Designing a minibinder against 6-carboxytetrahydropterin synthase

The target is 6-carboxytetrahydropterin synthase from Methanomassiliicoccales: MMLEIDGEHSGIRFSACHFIPRHEKCSRLHGHSYILRLRVDGDIGENGMIMDFVSLKKELRKFVDEFDHRTLLPGKSDIVKIMDDDDSYDVICDSKRYVFPKSDVVILDVPTTTAEEMTKMMVNRMVNDIEFPKNVRSISIGMDEERGQTAWYTLEV

The starting binder has 94 residues: GNKYFKLELYDYDDDDDRFRLVVSYYDGDKGDYLLEELEEGEYDFDELIEVIEELEEEYNSPFFAEVVQMLFSLLLQFKEDDGDFVVTITGPAN

Modelled complex:
């Protein structure tokens, strides 16, 4: 049995901006209204639930709070160079230079800020932060950058 | 084959204690082809239980019995978490 929480109706969404190096249009700094979705696949446990969804929603909201109204930068990138300059980040990518206040930025543990890499990062963090009961087989996080297109990442637990 | 039910439960407004229920039947082996739309309606909690139990009797599927088993705990958790919600439950028809 799979149960899905839709972030669009549950307010699990954030606004952020980023760029994807060496992409035709996405290499320019641009923003999205992201929506997070959660799937849990498993059996009903002894308490009559697959898993505690209050805890899962709380973990999703932590991601929202971390990313919302931020510039997302790829901390594991080989081509985006992020230099710490006191109260700012000085960011170099090919022939482009950006300077952001540190408070406007979140540096993600990803090689690129694609939806696919971000969902992978989020699922890995959730699995490390939450203890899953044995009746749960897998967890998935989905992220929409635009309506109607979701990037999913799934881990078996 | 790979036939499954999809059950969607909506709570848009907590002043009337009513829920919108949508239940559909799919063939996963045919690209998630919609076989039948089984239910679409607005119900209070007791009516919601009755409708899902009627579907369990009609289709003789453990999916609906499992949904009934979870329903009270699900609704309690979502009502305590403020605001509108949508929960989707998917499972094999058998």
């Amino acid at each position: 049995m799979m149960l899905e929480i839709d972030g669009e109706h549950s307010g699990i969404r954030f606004s952020a901006c980023h760029f994807i190096p060496r992409h035709e249009k996405c290499s320019r700094l641009h923003g999205h209204s992201y929506i997070l979705r959660l799937r849990v696949d498993g059996d009903i446990g002894e308490n009559g639930m697959i898993m505690d969804f209050v805890s899962l929603k709380k973990e999703l909201r932590k991601f929202v709070d971390e990313f919302d109204h931020r510039t997302l930068l790829p901390g594991k990138s080989d081509i985006v160079k992020i230099m710490d300059d006191d109260d700012s980040y000085d960011v170099i990518c090919d022939s482009k230079r950006y300077v952001f206040p540190k408070s406007d930025v979140v540096i993600l543990d990803v090689p690129t800020t694609t939806a696919e890499e971000m969902t992978k990062m989020m699922v890995n963090r959730m699995v490390n932060d939450i203890e899953f009961p044995k009746n749960v087989r897998s967890i998935s996080i989905g992220m929409d950058e635009e309506r109607g297109q979701t990037a999913w990442y799934t881990l078996e637990v | 084959g790979n036939k499954y039910f999809k059950l969607e439960l909506y709570d848009y407004d907590d002043d009337d204690d009513r829920f919108r229920l949508v239940v559909s039947y799919y063939d996963g082996d045919k690209g998630d082809y919609l076989l039948e739309e089984l239910e679409e309606g607005e119900y209070d909690f007791d009516e919601l239980i009755e409708v899902i139990e009627e579907l369990e009797e009609e289709y003789n599927s453990p999916f609906f019995a499992e949904v009934v088993q979870m329903l009270f705990s699900l609704l309690l958790q979502f009502k305590e978490d403020d605001g509108d919600f949508v929960v989707t439950i998917t499972g094999p028809a058998n």

The target site combines a strand running from M1 to D6, a hydrophobic surface including I44, M49 and F53, and the positively charged K57 and R61. The binder lays its second helix across the hydrophobic surface, while T88 and T90 in its fourth strand form backbone hydrogen bonds with target E4 and M2. All structures and changes in binding here are computed predictions, unconfirmed by measurement.

1. Binder F85, in the fourth strand, only grazes target H9 and S10. What follows from F85→D? Predicted affinity is higher, and this variant becomes the current lead. D85 hydrogen-bonds to target S10 and forms a salt bridge with K57, so a carboxylate probably suits this polar corner better than an aromatic ring.

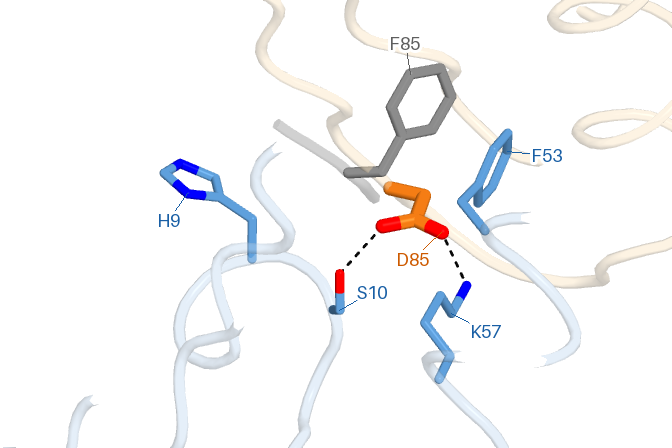
F85→D, with the old side chain gray, the new one orange, and target H9, S10, F53 and K57 blue. Throughout, dashed lines are the polar contacts of just the one model drawn; a bond that most other predictions lack is treated as absent in the text.

2. Binder F78 rests on target F53 from the helix, and D81, in the following loop, pairs with target K57. How do F78→M and D81→E fare together? They are predicted to be tolerated, without gain, and the current lead stays. M78 still meets target F53, and E81 reaches R61 as well as K57. Lost hydrogen bonds from binder S73 and Q77 may offset the added salt bridge.

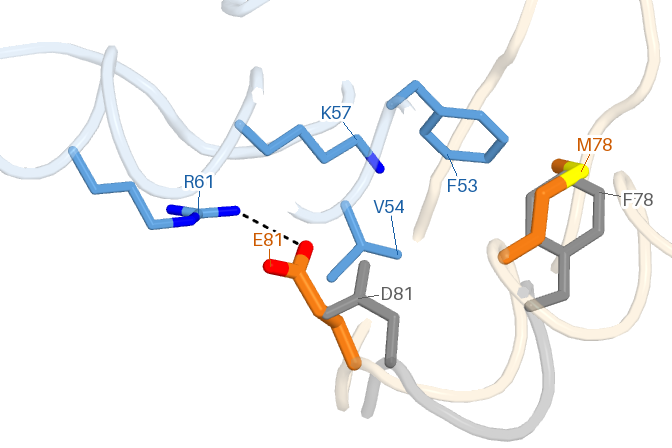
D81→E and F78→M beside target F53, V54, K57 and R61.

3. Binder strand residue V86 lies against target H9. Does V86→H matter? The variant ranks about the same and is not kept. Histidine also leans on H9 without finding another partner, while binder V87 loses touch with target F53.

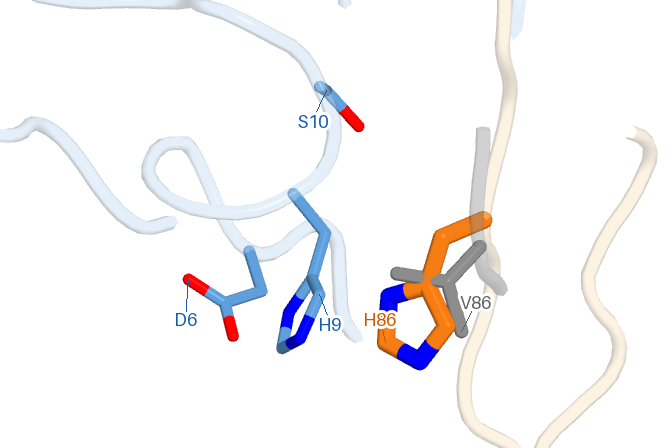
V86→H near target D6, H9 and S10.

4. In the binder helix, E66 touches target M1 and I44, while Q77 lies along target D52 to V54 and hydrogen-bonds to the backbone of F53 and V54. What about E66→R with Q77→F? Predicted binding is weaker, and both are dropped. R66 keeps the same neighbors, and F77 reaches target I5 and K57. The ring cannot make glutamine's hydrogen bonds, a plausible cost, although the charge reversal may contribute.

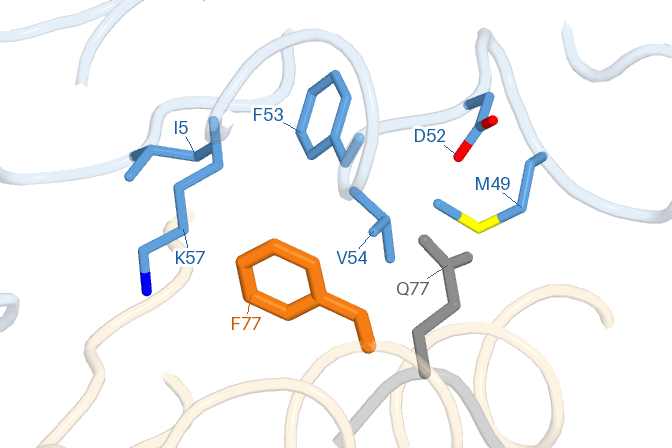
Q77→F among target I5, M49, D52, F53, V54 and K57.

5. Binder F78 contacts target F53, and D85 engages target S10 and K57. Where do F78→Y and D85→L take the design? It ranks worse, so the current lead stands. Neither new side chain holds a lasting contact with the target. Leucine cannot replace the salt bridge, which may explain part of the loss.

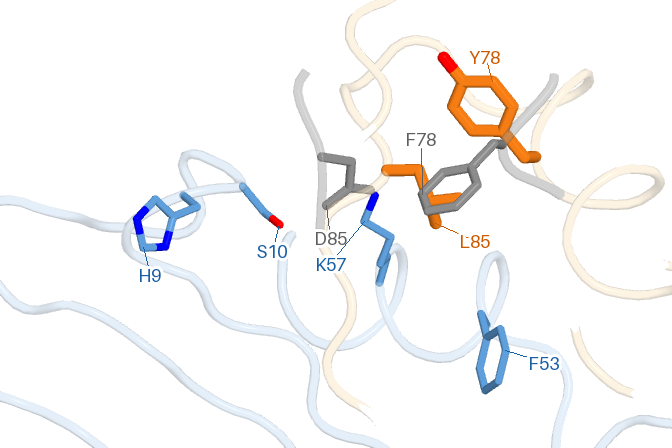
D85→L and F78→Y with target H9, S10, F53 and K57.

6. Binder helix residue L74 sits on target M49 and F53, and T90 pairs with target M2. What comes of L74→I and T90→I? This variant is expected to be a stronger binder and becomes the current lead. I74 keeps the same partners, while I90 retains the backbone bond and adds contact with target E4. Binder M70 also reaches target I50. Snugger packing is the likely reason, though neither edit can be credited alone.

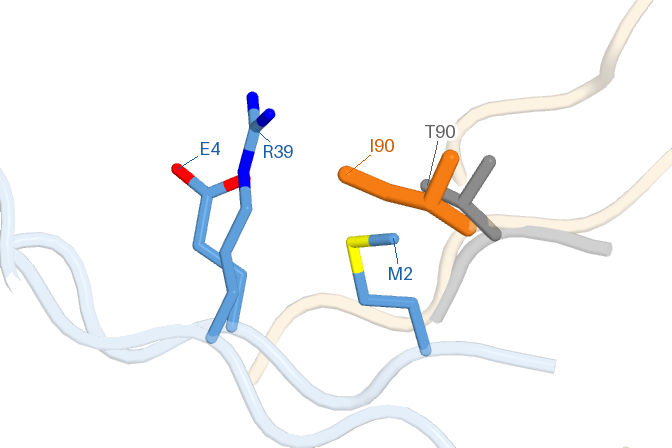
T90→I beside target M2, E4 and R39.

7. Binder S73 hydrogen-bonds to the backbone of target N47 and touches M49, and its helix neighbor I74 covers target M49 and F53. How does the interface respond to S73→Y and I74→A? Predicted affinity is much lower, and the pair is discarded. Y73 spreads over target N47 to M49 without the hydrogen bond, and A74 falls short of F53. Added bulk at one position apparently cannot make up for these losses.

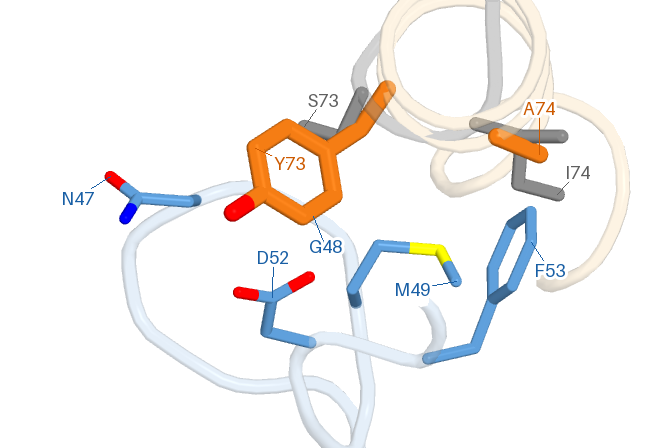
S73→Y and I74→A against target N47, G48, M49, D52 and F53.

8. In the binder strand, D85 pairs with target K57, and I90 touches target M2 and E4. What do D85→N and I90→T do? They are predicted to be damaging and are not kept. N85 offers target K57 a hydrogen bond in place of the salt bridge, T90 misses E4, and binder I89 loses target M1 and L3. Both lost charge and looser strand packing could matter.

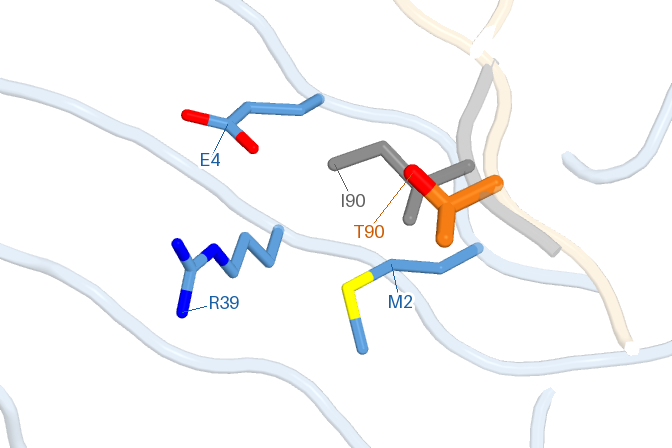
I90→T beside target M2, E4 and R39.

9. On the binder helix, Q69 touches target I44, and Q77 bonds to the backbone of target F53 and V54. What if the edits are Q69→D and Q77→Y? The variant ranks far worse and is set aside. D69 hardly reaches the target, Y77 makes contact without the hydrogen bonds, and binder I74 loses target M49 and F53. The helix probably sits less well, through either edit or both.

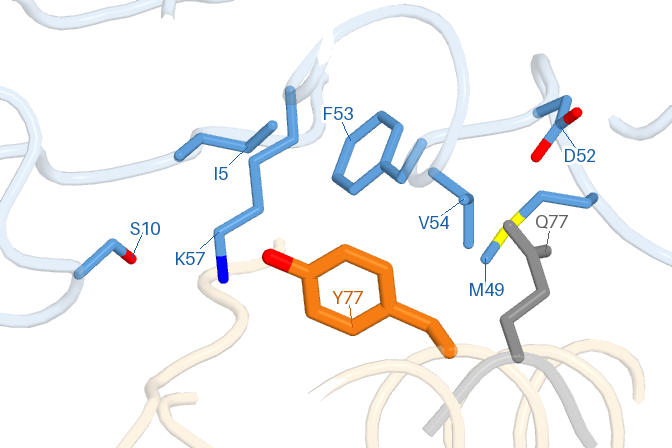
Q77→Y among target I5, S10, M49, D52, F53, V54 and K57.

10. Binder M70 nestles among target M1, I44, M49 and I50, while I89 covers target M1 and L3. What is the effect of M70→L with I89→N? Predicted binding is far weaker, leaving the current lead in place. The complex cannot be modelled reliably, so the new contacts are unknown. A polar amide may suit this hydrophobic patch poorly, and branched leucine may fit differently from flexible methionine.

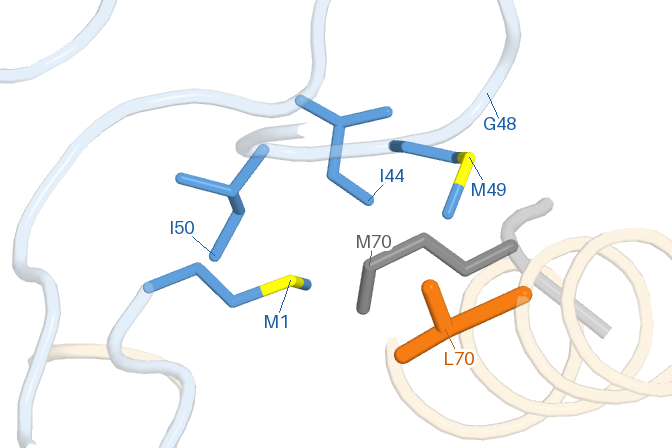
M70→L with target M1, I44, G48, M49 and I50.

11. Binder D81 pairs with target K57, and strand residue V87 touches target L3 and F53. Do D81→E and V87→I, each one carbon larger, make a difference? The pair is predicted to be advantageous and enters the current lead. E81 meets target V54 and forms a salt bridge with R61, while I87 keeps valine's partners. Longer reach and fuller packing may both help, though D81→E brings no net gain alongside F78→M in variant 2.

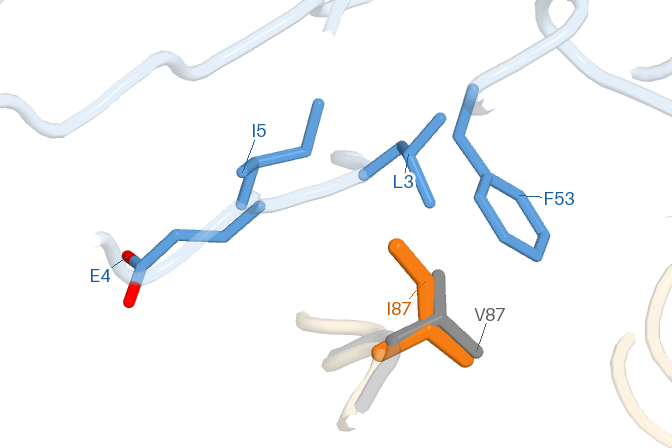
V87→I near target L3, E4, I5 and F53.

12. Binder F78 still rests on target F53. What does F78→Y do alone? Predicted affinity is essentially unchanged, and phenylalanine stays. Tyrosine preserves the contact, which points toward D85→L as the problem in variant 5, although the surrounding sequence now differs.

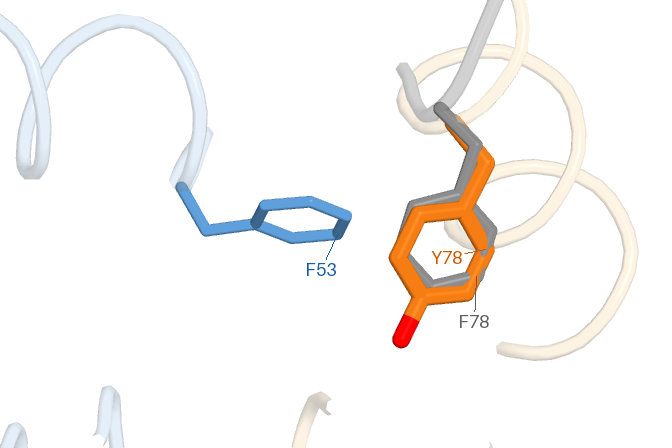
F78→Y beside target F53.

13. Binder I89 lies against target M1 and L3. How does I89→S fare? This variant is expected to be a much weaker binder and is dropped. Serine only brushes the target strand, and binder M70 and I74 lose target I50 and F53, respectively. A large hydrophobic side chain here seems to support helix packing too, consistent with variant 10.

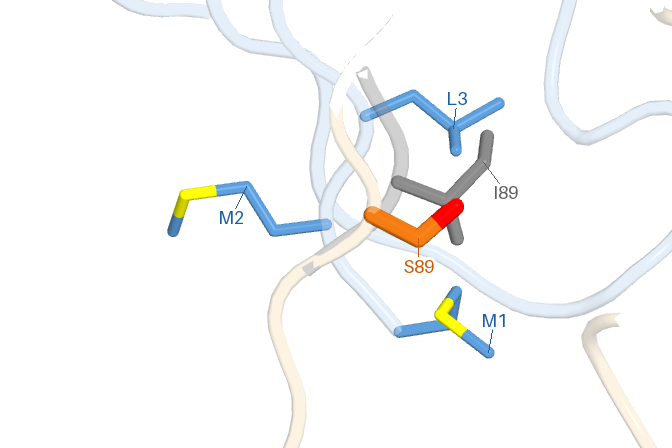
I89→S against target M1, M2 and L3.

14. Binder E81 touches target V54 and pairs with R61. What happens when E81→R reverses its charge? Predicted binding is weaker, so glutamate remains. R81 still touches target V54 but puts a positive charge near R61, probably turning attraction into repulsion.

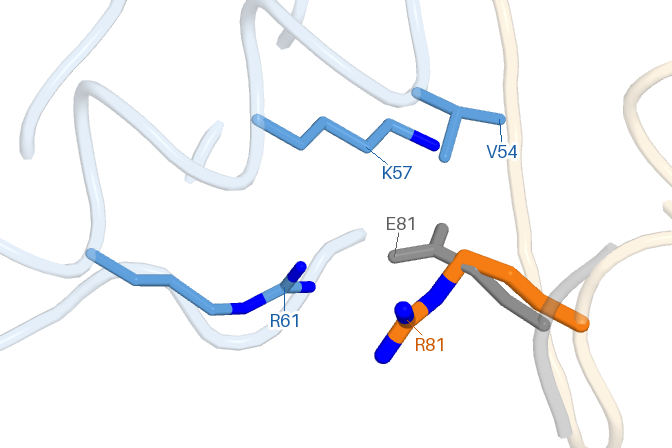
E81→R with target V54, K57 and R61.

15. Binder Y10, in the first strand, skims target H9, while D85 bonds to target S10 and K57. Where do Y10→D and D85→Q leave the design? It ranks worse, and neither is kept. D10 has no stable target partner, and Q85 only hydrogen-bonds to target K57. Every variant that removes the charge at 85 ranks worse, suggesting that it matters, though each carries a second edit.

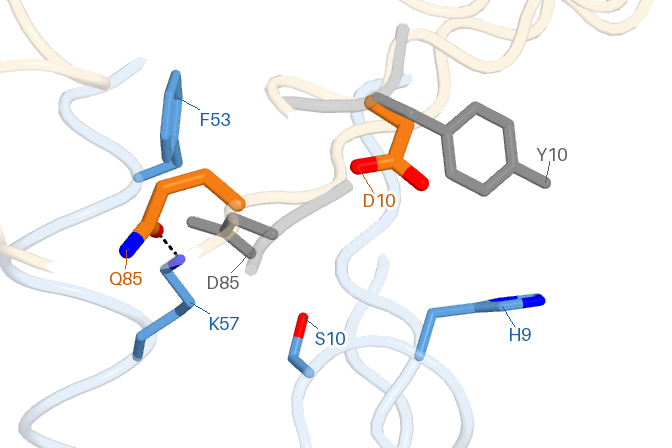
D85→Q and Y10→D near target H9, S10, F53 and K57.

16. Binder V86 still contacts target H9. What does V86→H do in the current lead? Predicted affinity is higher, and the edit is kept. H86 stays against H9, its backbone hydrogen-bonds to target K57, and binder D85 loses its bond to target S10. Since the same edit is neutral in variant 3, intervening edits may enable the backbone bond, but the contacts do not settle this.

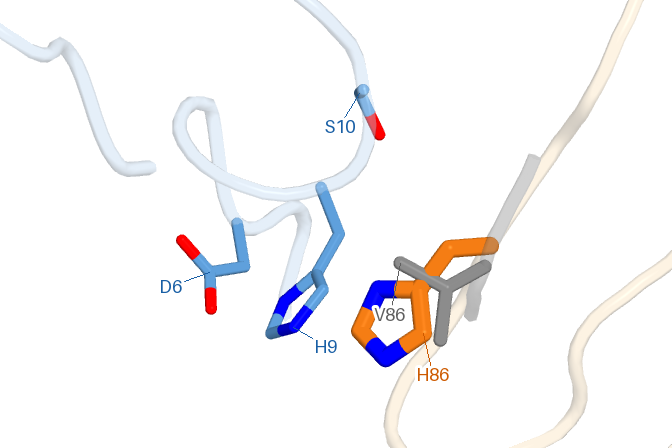
V86→H alongside target D6, H9 and S10.

Variant 16 is the best overall, ranking far better than the start, with a confidently predicted interface. It carries L74→I, D81→E, F85→D, V86→H, V87→I and T90→I: GNKYFKLELYDYDDDDDRFRLVVSYYDGDKGDYLLEELEEGEYDFDELIEVIEELEEEYNSPFFAEVVQMLFSILLQFKEEDGDDHITIIGPAN

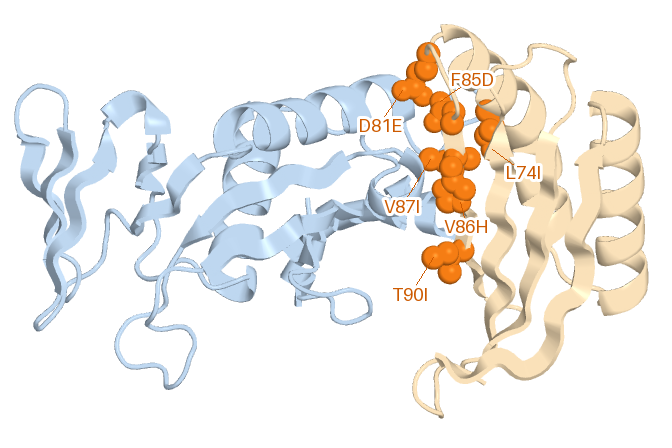
The final complex, with the target pale blue, the binder pale orange, and side chains that differ from the start as orange spheres.

So what does this target want from a binder? The predictions favor a strand paired with target M2 and E4, beside a hydrophobic core in which binder M70, I74, I87 and I89 cover target M1, L3, I44, M49 and F53. The evidence is clearest at 89, where a small polar side chain is predicted to be very damaging. Isoleucine is also favored at 74, 87 and 90, though only as part of paired edits. Position 78 accepts phenylalanine or tyrosine, and histidine at 86 helps in the final setting.

Around that core, the predictions favor glutamine at binder 77 to hydrogen-bond with the target backbone, and acidic side chains at 81 and 85 facing target K57 and R61. They argue against a positive charge at 81 and, less directly, against aromatic rings at 77, neutral residues at 85, and tyrosine at 73 combined with alanine at 74.